# Nanobody swaps against a Rhodospirillaceae acyl carrier protein

A helical glutamate sits at the heart of this site on the acyl carrier protein of a Rhodospirillaceae bacterium, flanked by hydrophobic side chains and further acidic ones. The binder is a 116-residue nanobody, numbered sequentially along its chain rather than by an antibody scheme. However plausible they look, the structures and binding effects described here are computed predictions, not measurements.

Target sequence: MATGTDHQPSPDTFAALYEVIGGFNKTGTVLTPGTRFSEDLNFDSLVVMEFVAEVEDRFDISVPLNLLPDIATIADFAVALEKIVAEDRR

Starting nanobody: EVQLVESGGGLVQAGGSLRLFCAASGFTISGFSVAWLRQAPGKRREWVALISKGGRTLYADSVKDRFTISRDNAKNTVSLQMNSLKPEDTAIYFCARRVDVDEKLWGQGTQVTVSS

Backbone model:
Amino acid sequence: MATGTDHQPSPDTFAALYEVIGGFNKTGTVLTPGTRFSEDLNFDSLVVMEFVAEVEDRFDISVPLNLLPDIATIADFAVALEKIVAEDRR
Amino acid sequence: EVQLVESGGGLVQAGGSLRLFCAASGFTISGFSVAWLRQAPGKRREWVALISKGGRTLYADSVKDRFTISRDNAKNTVSLQMNSLKPEDTAIYFCARRVDVDEKLWGQGTQVTVSS
């Protein structure tokens, strides 16, 4: 875990994501910033879209779906999410 | 019996509109996220749109602003309004919900053919 205050997603962002992912984590995999959606959690496209919809509801945002191919890990998503939240609140 | 049945497909000219329906039986559709996916000949099945339990809607970039997904709880259906249709929208369209992480419920699909 590399948690800094300058260039890392906040612990609150990770905690919120872990809560949402928990509803989809039937494998019992321990969630870490390095956990991979496809390889570790077995998310397919429908599960990913359902997860994104839950995130949009939790954070009251719209997630640009063209970002998803570049996202492999929870940390990748957390970085993208914080950018989206920051842009939406401007 | 738990089922989803797609309907409303057909042949339409480019620029036209078509409305697809997804009817649920054996469960209450509003308790689930429901997606539309499509499969063109020789291609993988791709998602098109999703409506969540809470009513949030998501769209693939290729159909955004042309397609609208909606839910009619009284009729236990989800529908897909498709406007400004293009030949590349030609595909078999499926509605689906998740049964488990790896498993989905869907029907046999409904063919949409868009002629130029």
């Amino acid at each position: 875990m590399a948690t800094g205050t300058d260039h890392q997603p906040s612990p609150d962002t990770f905690a919120a994501l872990y809560e949402v992912i928990g509803g989809f984590n039937k494998t019992g995999t321990v969630l870490t910033p390095g956990t991979r959606f496809s390889e570790d959690l077995n998310f397919d496209s429908l599960v990913v879209m359902e997860f994104v919809a839950e995130v949009e509801d939790r954070f009251d945002i719209s997630v640009p779906l063209n970002l998803l191919p570049d996202i492999a890990t929870i940390a990748d998503f957390a970085v993208a999410l914080e950018k989206i939240v920051a842009e939406d609140r401007r | 019996e738990v089922q989803l049945v797609e309907s409303g497909g057909g042949l339409v000219q480019a620029g036209g509109s078509l409305r697809l329906f997804c009817a649920a039986s054996g469960f209450t559709i509003s308790g689930f996220s429901v997606a539309w996916l499509r499969q063109a000949p020789g291609k993988r099945r791709e998602w098109v749109a999703l409506i969540s339990k809470g009513g949030r809607t998501l769209y693939a970039d290729s159909v955004k602003d042309r397609f609208t997904i909606s839910r009619d709880n009284a009729k236990n259906t989800v529908s897909l309004q498709m406007n400004s249709l293009k030949p590349e929208d030609t595909a078999i369209y499926f509605c689906a919900r998740r049964v488990d992480v790896d498993e989905k419920l869907w029907g046999q699909g409904t063919q949409v053919t868009v002629s130029s």

In the starting model, that glutamate, Glu50, meets binder Ser33 (CDR1), Leu50 (CDR2) and Arg98 (CDR3). Each design is made from the best one so far, called the current lead, and compared with it.

## Arg97 to Phe and Val101 to Asn

With Arg97 swapped to Phe and Val101 to Asn, both in CDR3, predicted affinity falls. In the lead, Arg97 has no steady target contact, while Val101 rests against target Lys26. The variant has no reliable pose, and the effects of the two swaps cannot be separated.

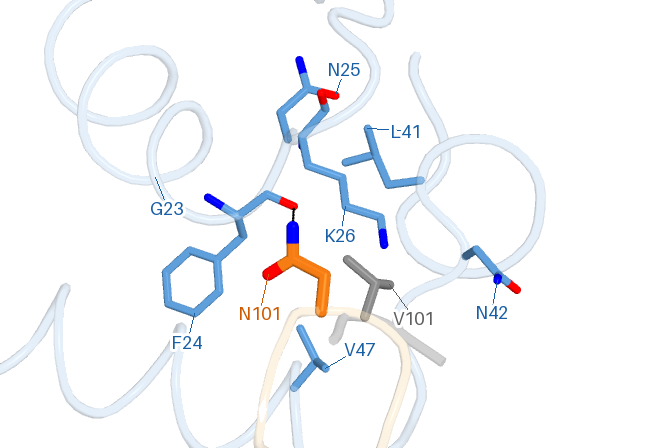
Val101 to Asn near target Phe24, Lys26 and Asn42, with the old side chain gray, the new one orange and target residues blue. The close-ups each come from a single predicted structure, whose polar contacts are dashed; the discussion ignores those that don't recur across predictions.

## Leu58 to Ile

Swapping Leu58 to Ile in CDR2 gives a design that underperforms in silico. Leu58 lies on a hydrophobic patch formed by target Met49, Val52, Ala53 and Leu65. The new complex is uncertain, but isoleucine is similarly nonpolar, so its branching next to the backbone may be a poorer fit.

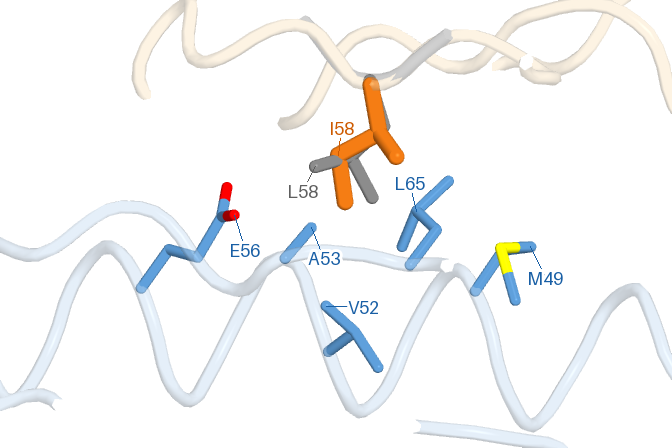
Leu58 to Ile beside target Met49, Val52, Ala53 and Leu65.

## Asp102 to Asn

Asp102 to Asn in CDR3 leaves predicted affinity about the same, and the swap is not kept. The aspartate has no steady partner, whereas asparagine touches target Asn42 and hydrogen-bonds to its backbone. Binder Val101 meanwhile loses contact with target Lys26, which may offset the gain.

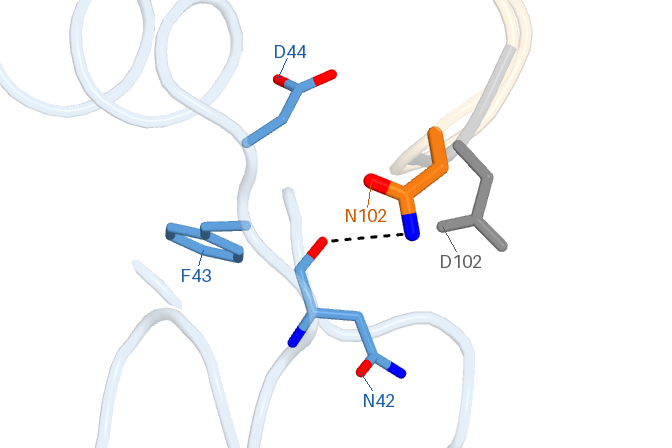
Asp102 to Asn beside target Asn42, Phe43 and Asp44.

## Leu58 to Thr

The Leu58 to Thr design is expected to be a much weaker binder. It cannot be placed confidently on the target. Threonine is shorter and more polar than leucine and branches like isoleucine, so it probably covers the patch around target Met49 poorly.

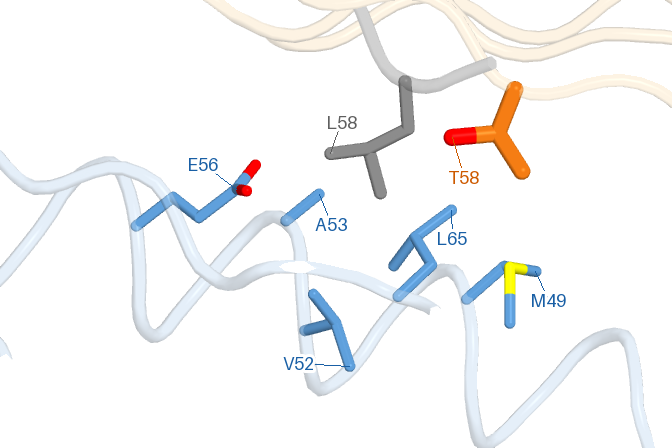
Leu58 to Thr with target Met49, Val52, Ala53 and Leu65.

## Arg56 to Leu

Arg56 to Leu in CDR2 is strongly disfavored by the calculation. The arginine forms salt bridges with target Asp57 and Asp60 and hydrogen-bonds to the backbone of Glu56 and Ile61. A leucine side chain can do neither, which likely explains the loss, although no dependable pose emerges.

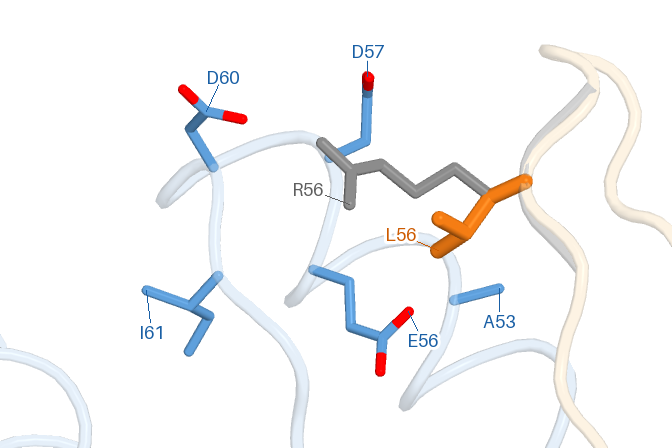
Arg56 to Leu, laid onto the earlier design's pose, near target Glu56, Asp57, Asp60 and Ile61.

## Arg97 to Tyr

Changing Arg97 to Tyr makes the nanobody less likely to bind, by the model. Arg97 has no lasting contact with the target and the variant's placement is uncertain, so contacts do not explain this result.

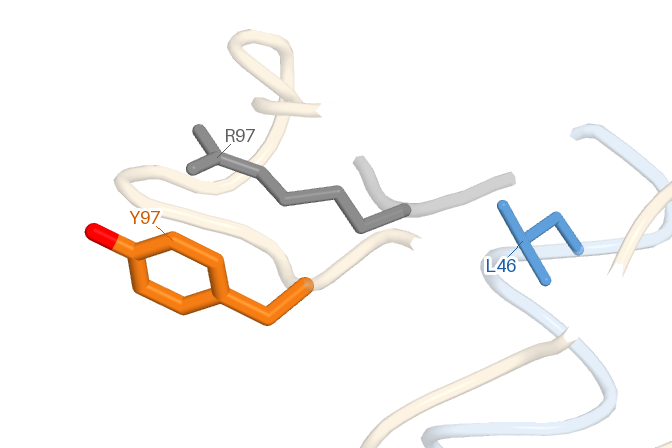
Arg97 to Tyr with target Leu46.

## Ser33 to Ile and Asp102 to Ser

Predicted affinity rises when Ser33 to Ile in CDR1 is paired with Asp102 to Ser in CDR3, and this design becomes the current lead. Ser33 touches only target Glu50, while isoleucine also reaches Glu54, plausibly lying along the nonpolar stems of both glutamates. Ser102 gains a contact with target Lys26 that the aspartate lacks, and framework Trp47 trades target Leu65 for Leu46. Both swaps carry forward, and neither can be credited alone.

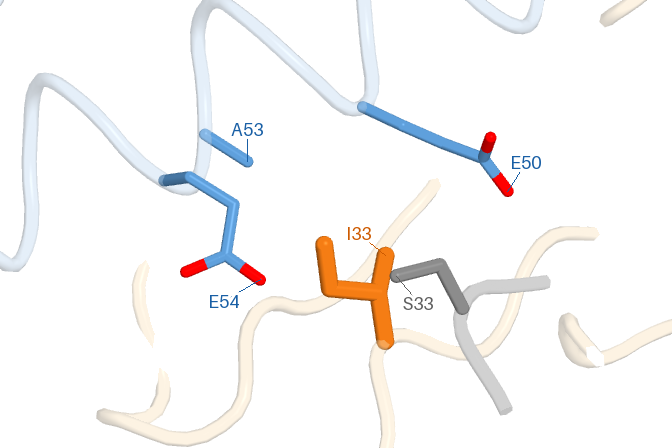
Ser33 to Ile beside target Glu50, Ala53 and Glu54.

## Val101 to Pro

With Val101 to Pro in CDR3, the design outperforms the current lead in silico and replaces it. Valine touches target Gly23 and Lys26; proline keeps these and adds Phe24 and Asn25, although binder Ser102 lets go of Lys26. The ring seems to fit where the target's helix runs into a loop, and it may also stiffen CDR3.

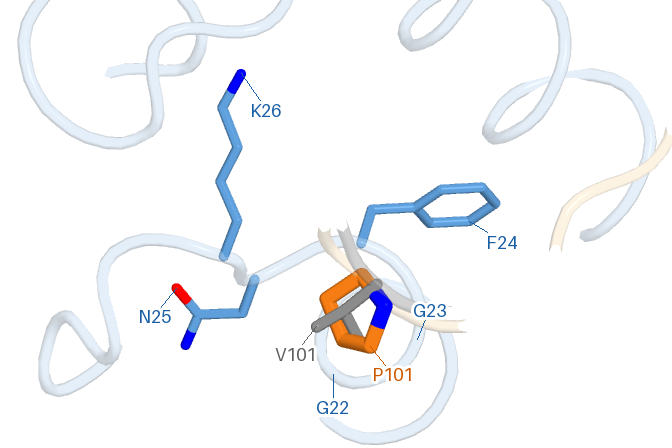
Val101 to Pro beside the target stretch from Gly22 to Lys26.

## Ile33 to Pro and Arg98 to Gln

Combining Ile33 to Pro with Arg98 to Gln makes predicted affinity fall sharply. In the lead, Ile33 lies against target Glu50 and Glu54, while Arg98 touches Phe24 and forms a salt bridge with Glu50. Glutamine lacks the charge and proline may distort CDR1, but the pose is unresolved and either swap could be responsible.

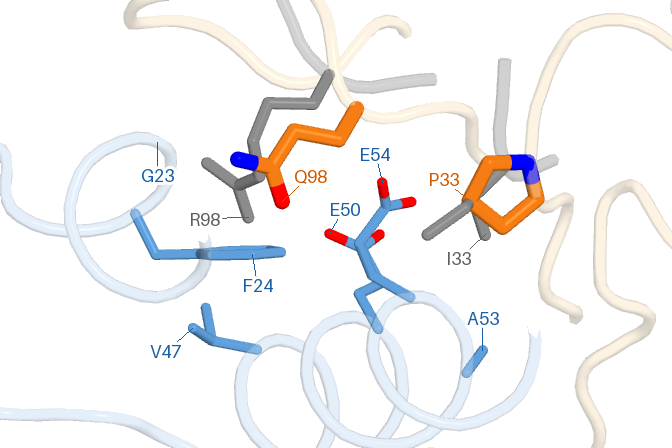
Arg98 to Gln and Ile33 to Pro with target Phe24, Glu50 and Glu54.

## Ala35 to Leu

The calculation heavily disfavors Ala35 to Leu in CDR1. Alanine only grazes target Leu46, whereas leucine presses on Glu50. Binder Leu50 gains a contact with target Ala53, and binder Lys104 a salt bridge with Glu50. However, binder Arg56 loses its salt bridge to target Asp57, and Pro101 leaves target Asn25. The added bulk may push the interface into a poorer arrangement despite the new contacts.

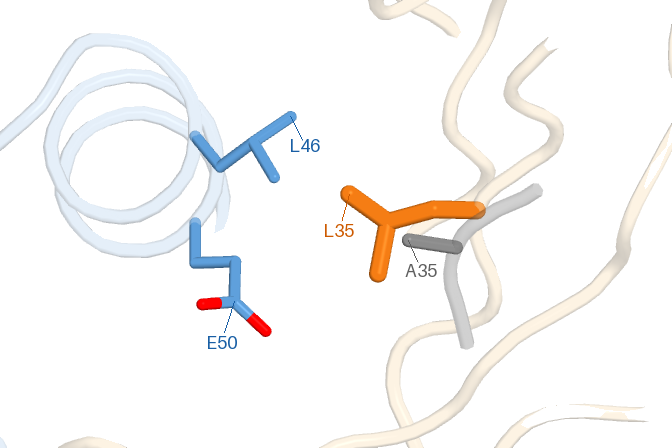
Ala35 to Leu beside target Leu46 and Glu50.

## Arg56 to Val

By the model, the Arg56 to Val design is far less likely to bind. In the current lead, the arginine pairs with target Asp57 and Asp60 and hydrogen-bonds to Ser62 and the Ile61 backbone. Valine, like leucine earlier, yields no trustworthy pose, suggesting that this acidic edge needs a long, positive side chain.

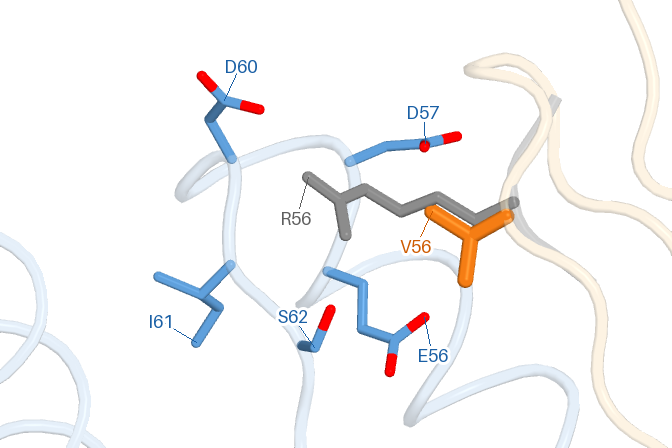
Arg56 to Val, laid onto the earlier design's pose, near target Asp57, Asp60, Ile61 and Ser62.

## Ile33 to Tyr and Leu50 to Thr

A design carrying Ile33 to Tyr and Leu50 to Thr underperforms badly in silico. In the lead, Ile33 covers target Glu50 and Glu54, and binder Leu50 covers target Met49 and Glu50. Tyrosine may be too bulky or threonine too small and polar; the paired swaps and uncertain structure leave this open.

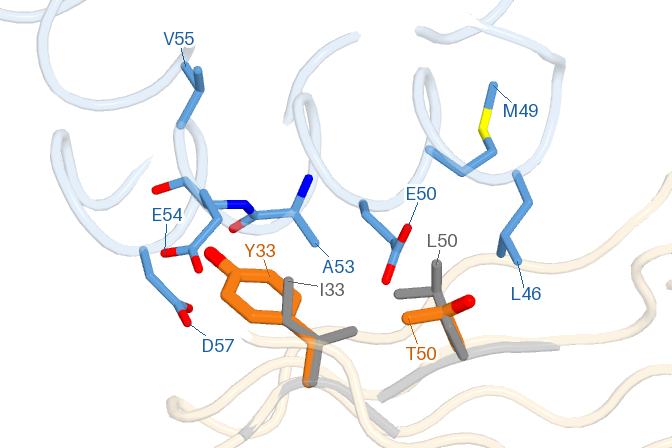
Ile33 to Tyr and Leu50 to Thr, laid onto the earlier design's pose, with target Met49, Glu50 and Glu54.

## Lys104 to Tyr

Lys104 to Tyr in CDR3 is expected to give a stronger binder, and the swap joins the current lead. Lysine contacts only target Leu46. Tyrosine keeps that contact while also resting against Glu50 and hydrogen-bonding to it. A ring tipped with a hydroxyl appears well suited to a spot where hydrophobic and acidic surfaces meet.

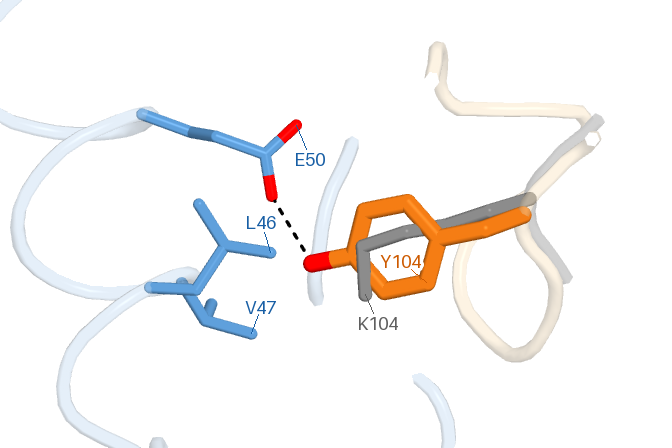
Lys104 to Tyr beside target Leu46, Val47 and Glu50.

## Leu50 to Met

Predicted affinity falls steeply with Leu50 to Met in CDR2. Both side chains touch target Met49 and Glu50. Elsewhere, binder Arg98 gains packing against Glu50 and Ser102 a hydrogen bond to target Lys26, while binder Trp47 and Tyr104 lose packing against Ser45 and Glu50, respectively. These mixed changes do not readily explain so large a drop, though methionine's flexibility may contribute.

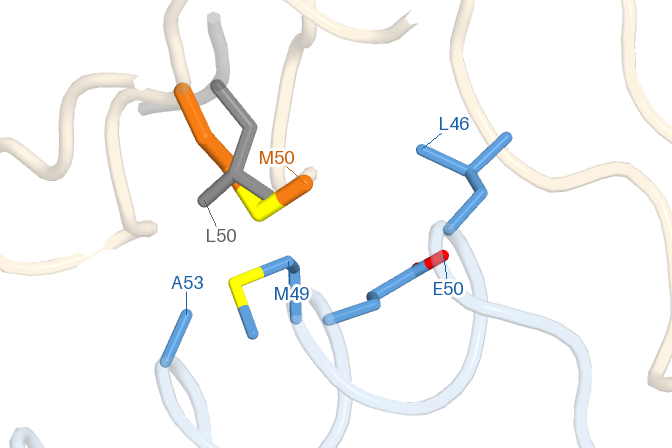
Leu50 to Met beside target Leu46, Met49, Glu50 and Ala53.

## Ile33 to Tyr and Leu58 to Gln

Together, Ile33 to Tyr and Leu58 to Gln are expected to make a far weaker binder. No convincing complex is found. Glutamine would bring a polar amide to the hydrophobic patch around target Val52, and tyrosine might crowd target Glu50 and Glu54. Tyr33 is not tested alone, so its share is unknown.

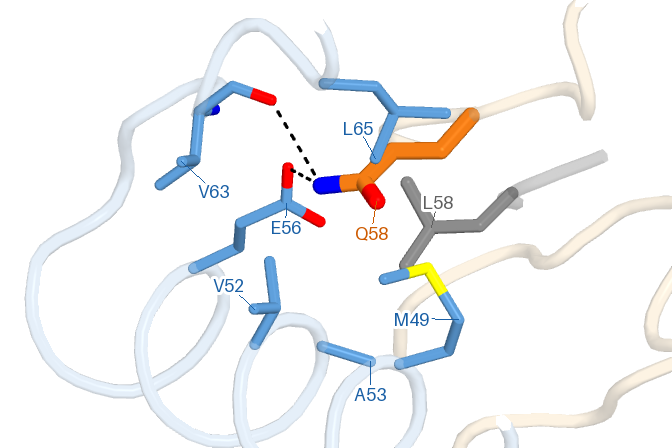
Leu58 to Gln with target Met49, Val52, Ala53 and Leu65.

## Arg98 to Asn

On its own, Arg98 to Asn leaves the design much less likely to bind, by the model. Asparagine is neutral and short, so it cannot form the salt bridge with target Glu50 and probably cannot reach Phe24. The pose is uncertain, but the result agrees with the earlier design containing Gln98.

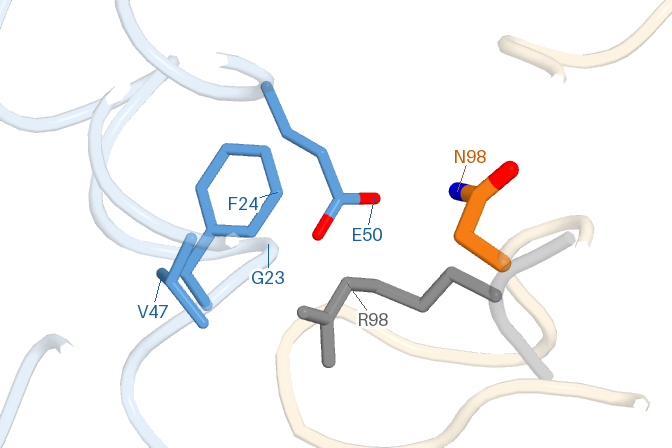
Arg98 to Asn, laid onto the earlier design's pose, near target Phe24, Val47 and Glu50.

## Leu58 to Tyr

Leu58 to Tyr performs about as well as the current lead in silico and is not carried forward. Tyrosine stays on target Met49 and Ala53, gives up Val52 and Leu65, and gains packing and a hydrogen bond with Glu56. Binder Arg56 loses its packing against target Asp60 and Ile61 and its hydrogen bond to Ser62. Gains and losses seem to cancel.

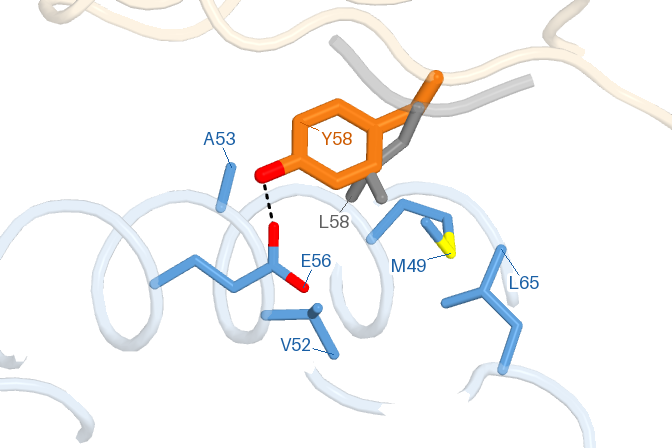
Leu58 to Tyr beside target Met49, Ala53 and Glu56.

## The final design

The best design carries Ser33 to Ile, Val101 to Pro, Asp102 to Ser and Lys104 to Tyr. Its predicted affinity is far above that of the start, and its interface is modelled with confidence.

Final sequence: EVQLVESGGGLVQAGGSLRLFCAASGFTISGFIVAWLRQAPGKRREWVALISKGGRTLYADSVKDRFTISRDNAKNTVSLQMNSLKPEDTAIYFCARRVDPSEYLWGQGTQVTVSS

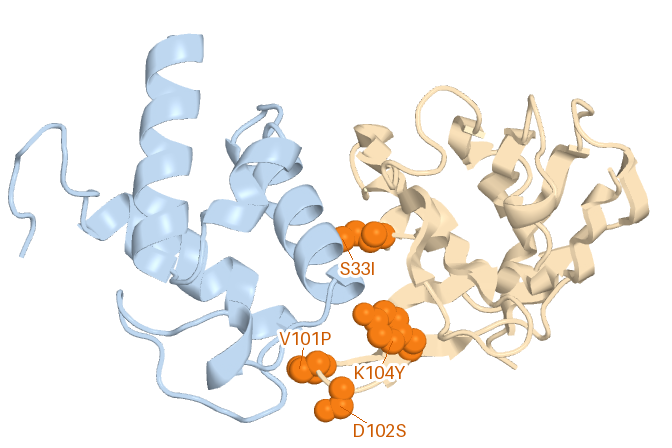
The whole final complex, with the target pale blue, the binder pale orange and side chains that differ from the start as orange spheres.

## What this target wants

The predictions favor arginine at binder positions 56 and 98, the first facing target Asp57 and Asp60 and the second facing Glu50. Around that glutamate they favor side chains that add close packing: Tyr104, which also supplies a hydrogen bond, and Ile33, whose benefit is seen only together with Ser102. Proline at binder position 101 suits the helix end around target Gly23 to Lys26.

On the hydrophobic surface around target Met49, the calculation favors leucine at binder positions 50 and 58, alongside framework Trp47. Shape appears to matter as much as polarity here, since tyrosine is tolerated at 58 while isoleucine and threonine are disfavored, as is methionine at 50. The predictions also argue against shorter, neutral replacements for Arg56 or Arg98, leucine in place of the small Ala35, and tyrosine in place of Arg97.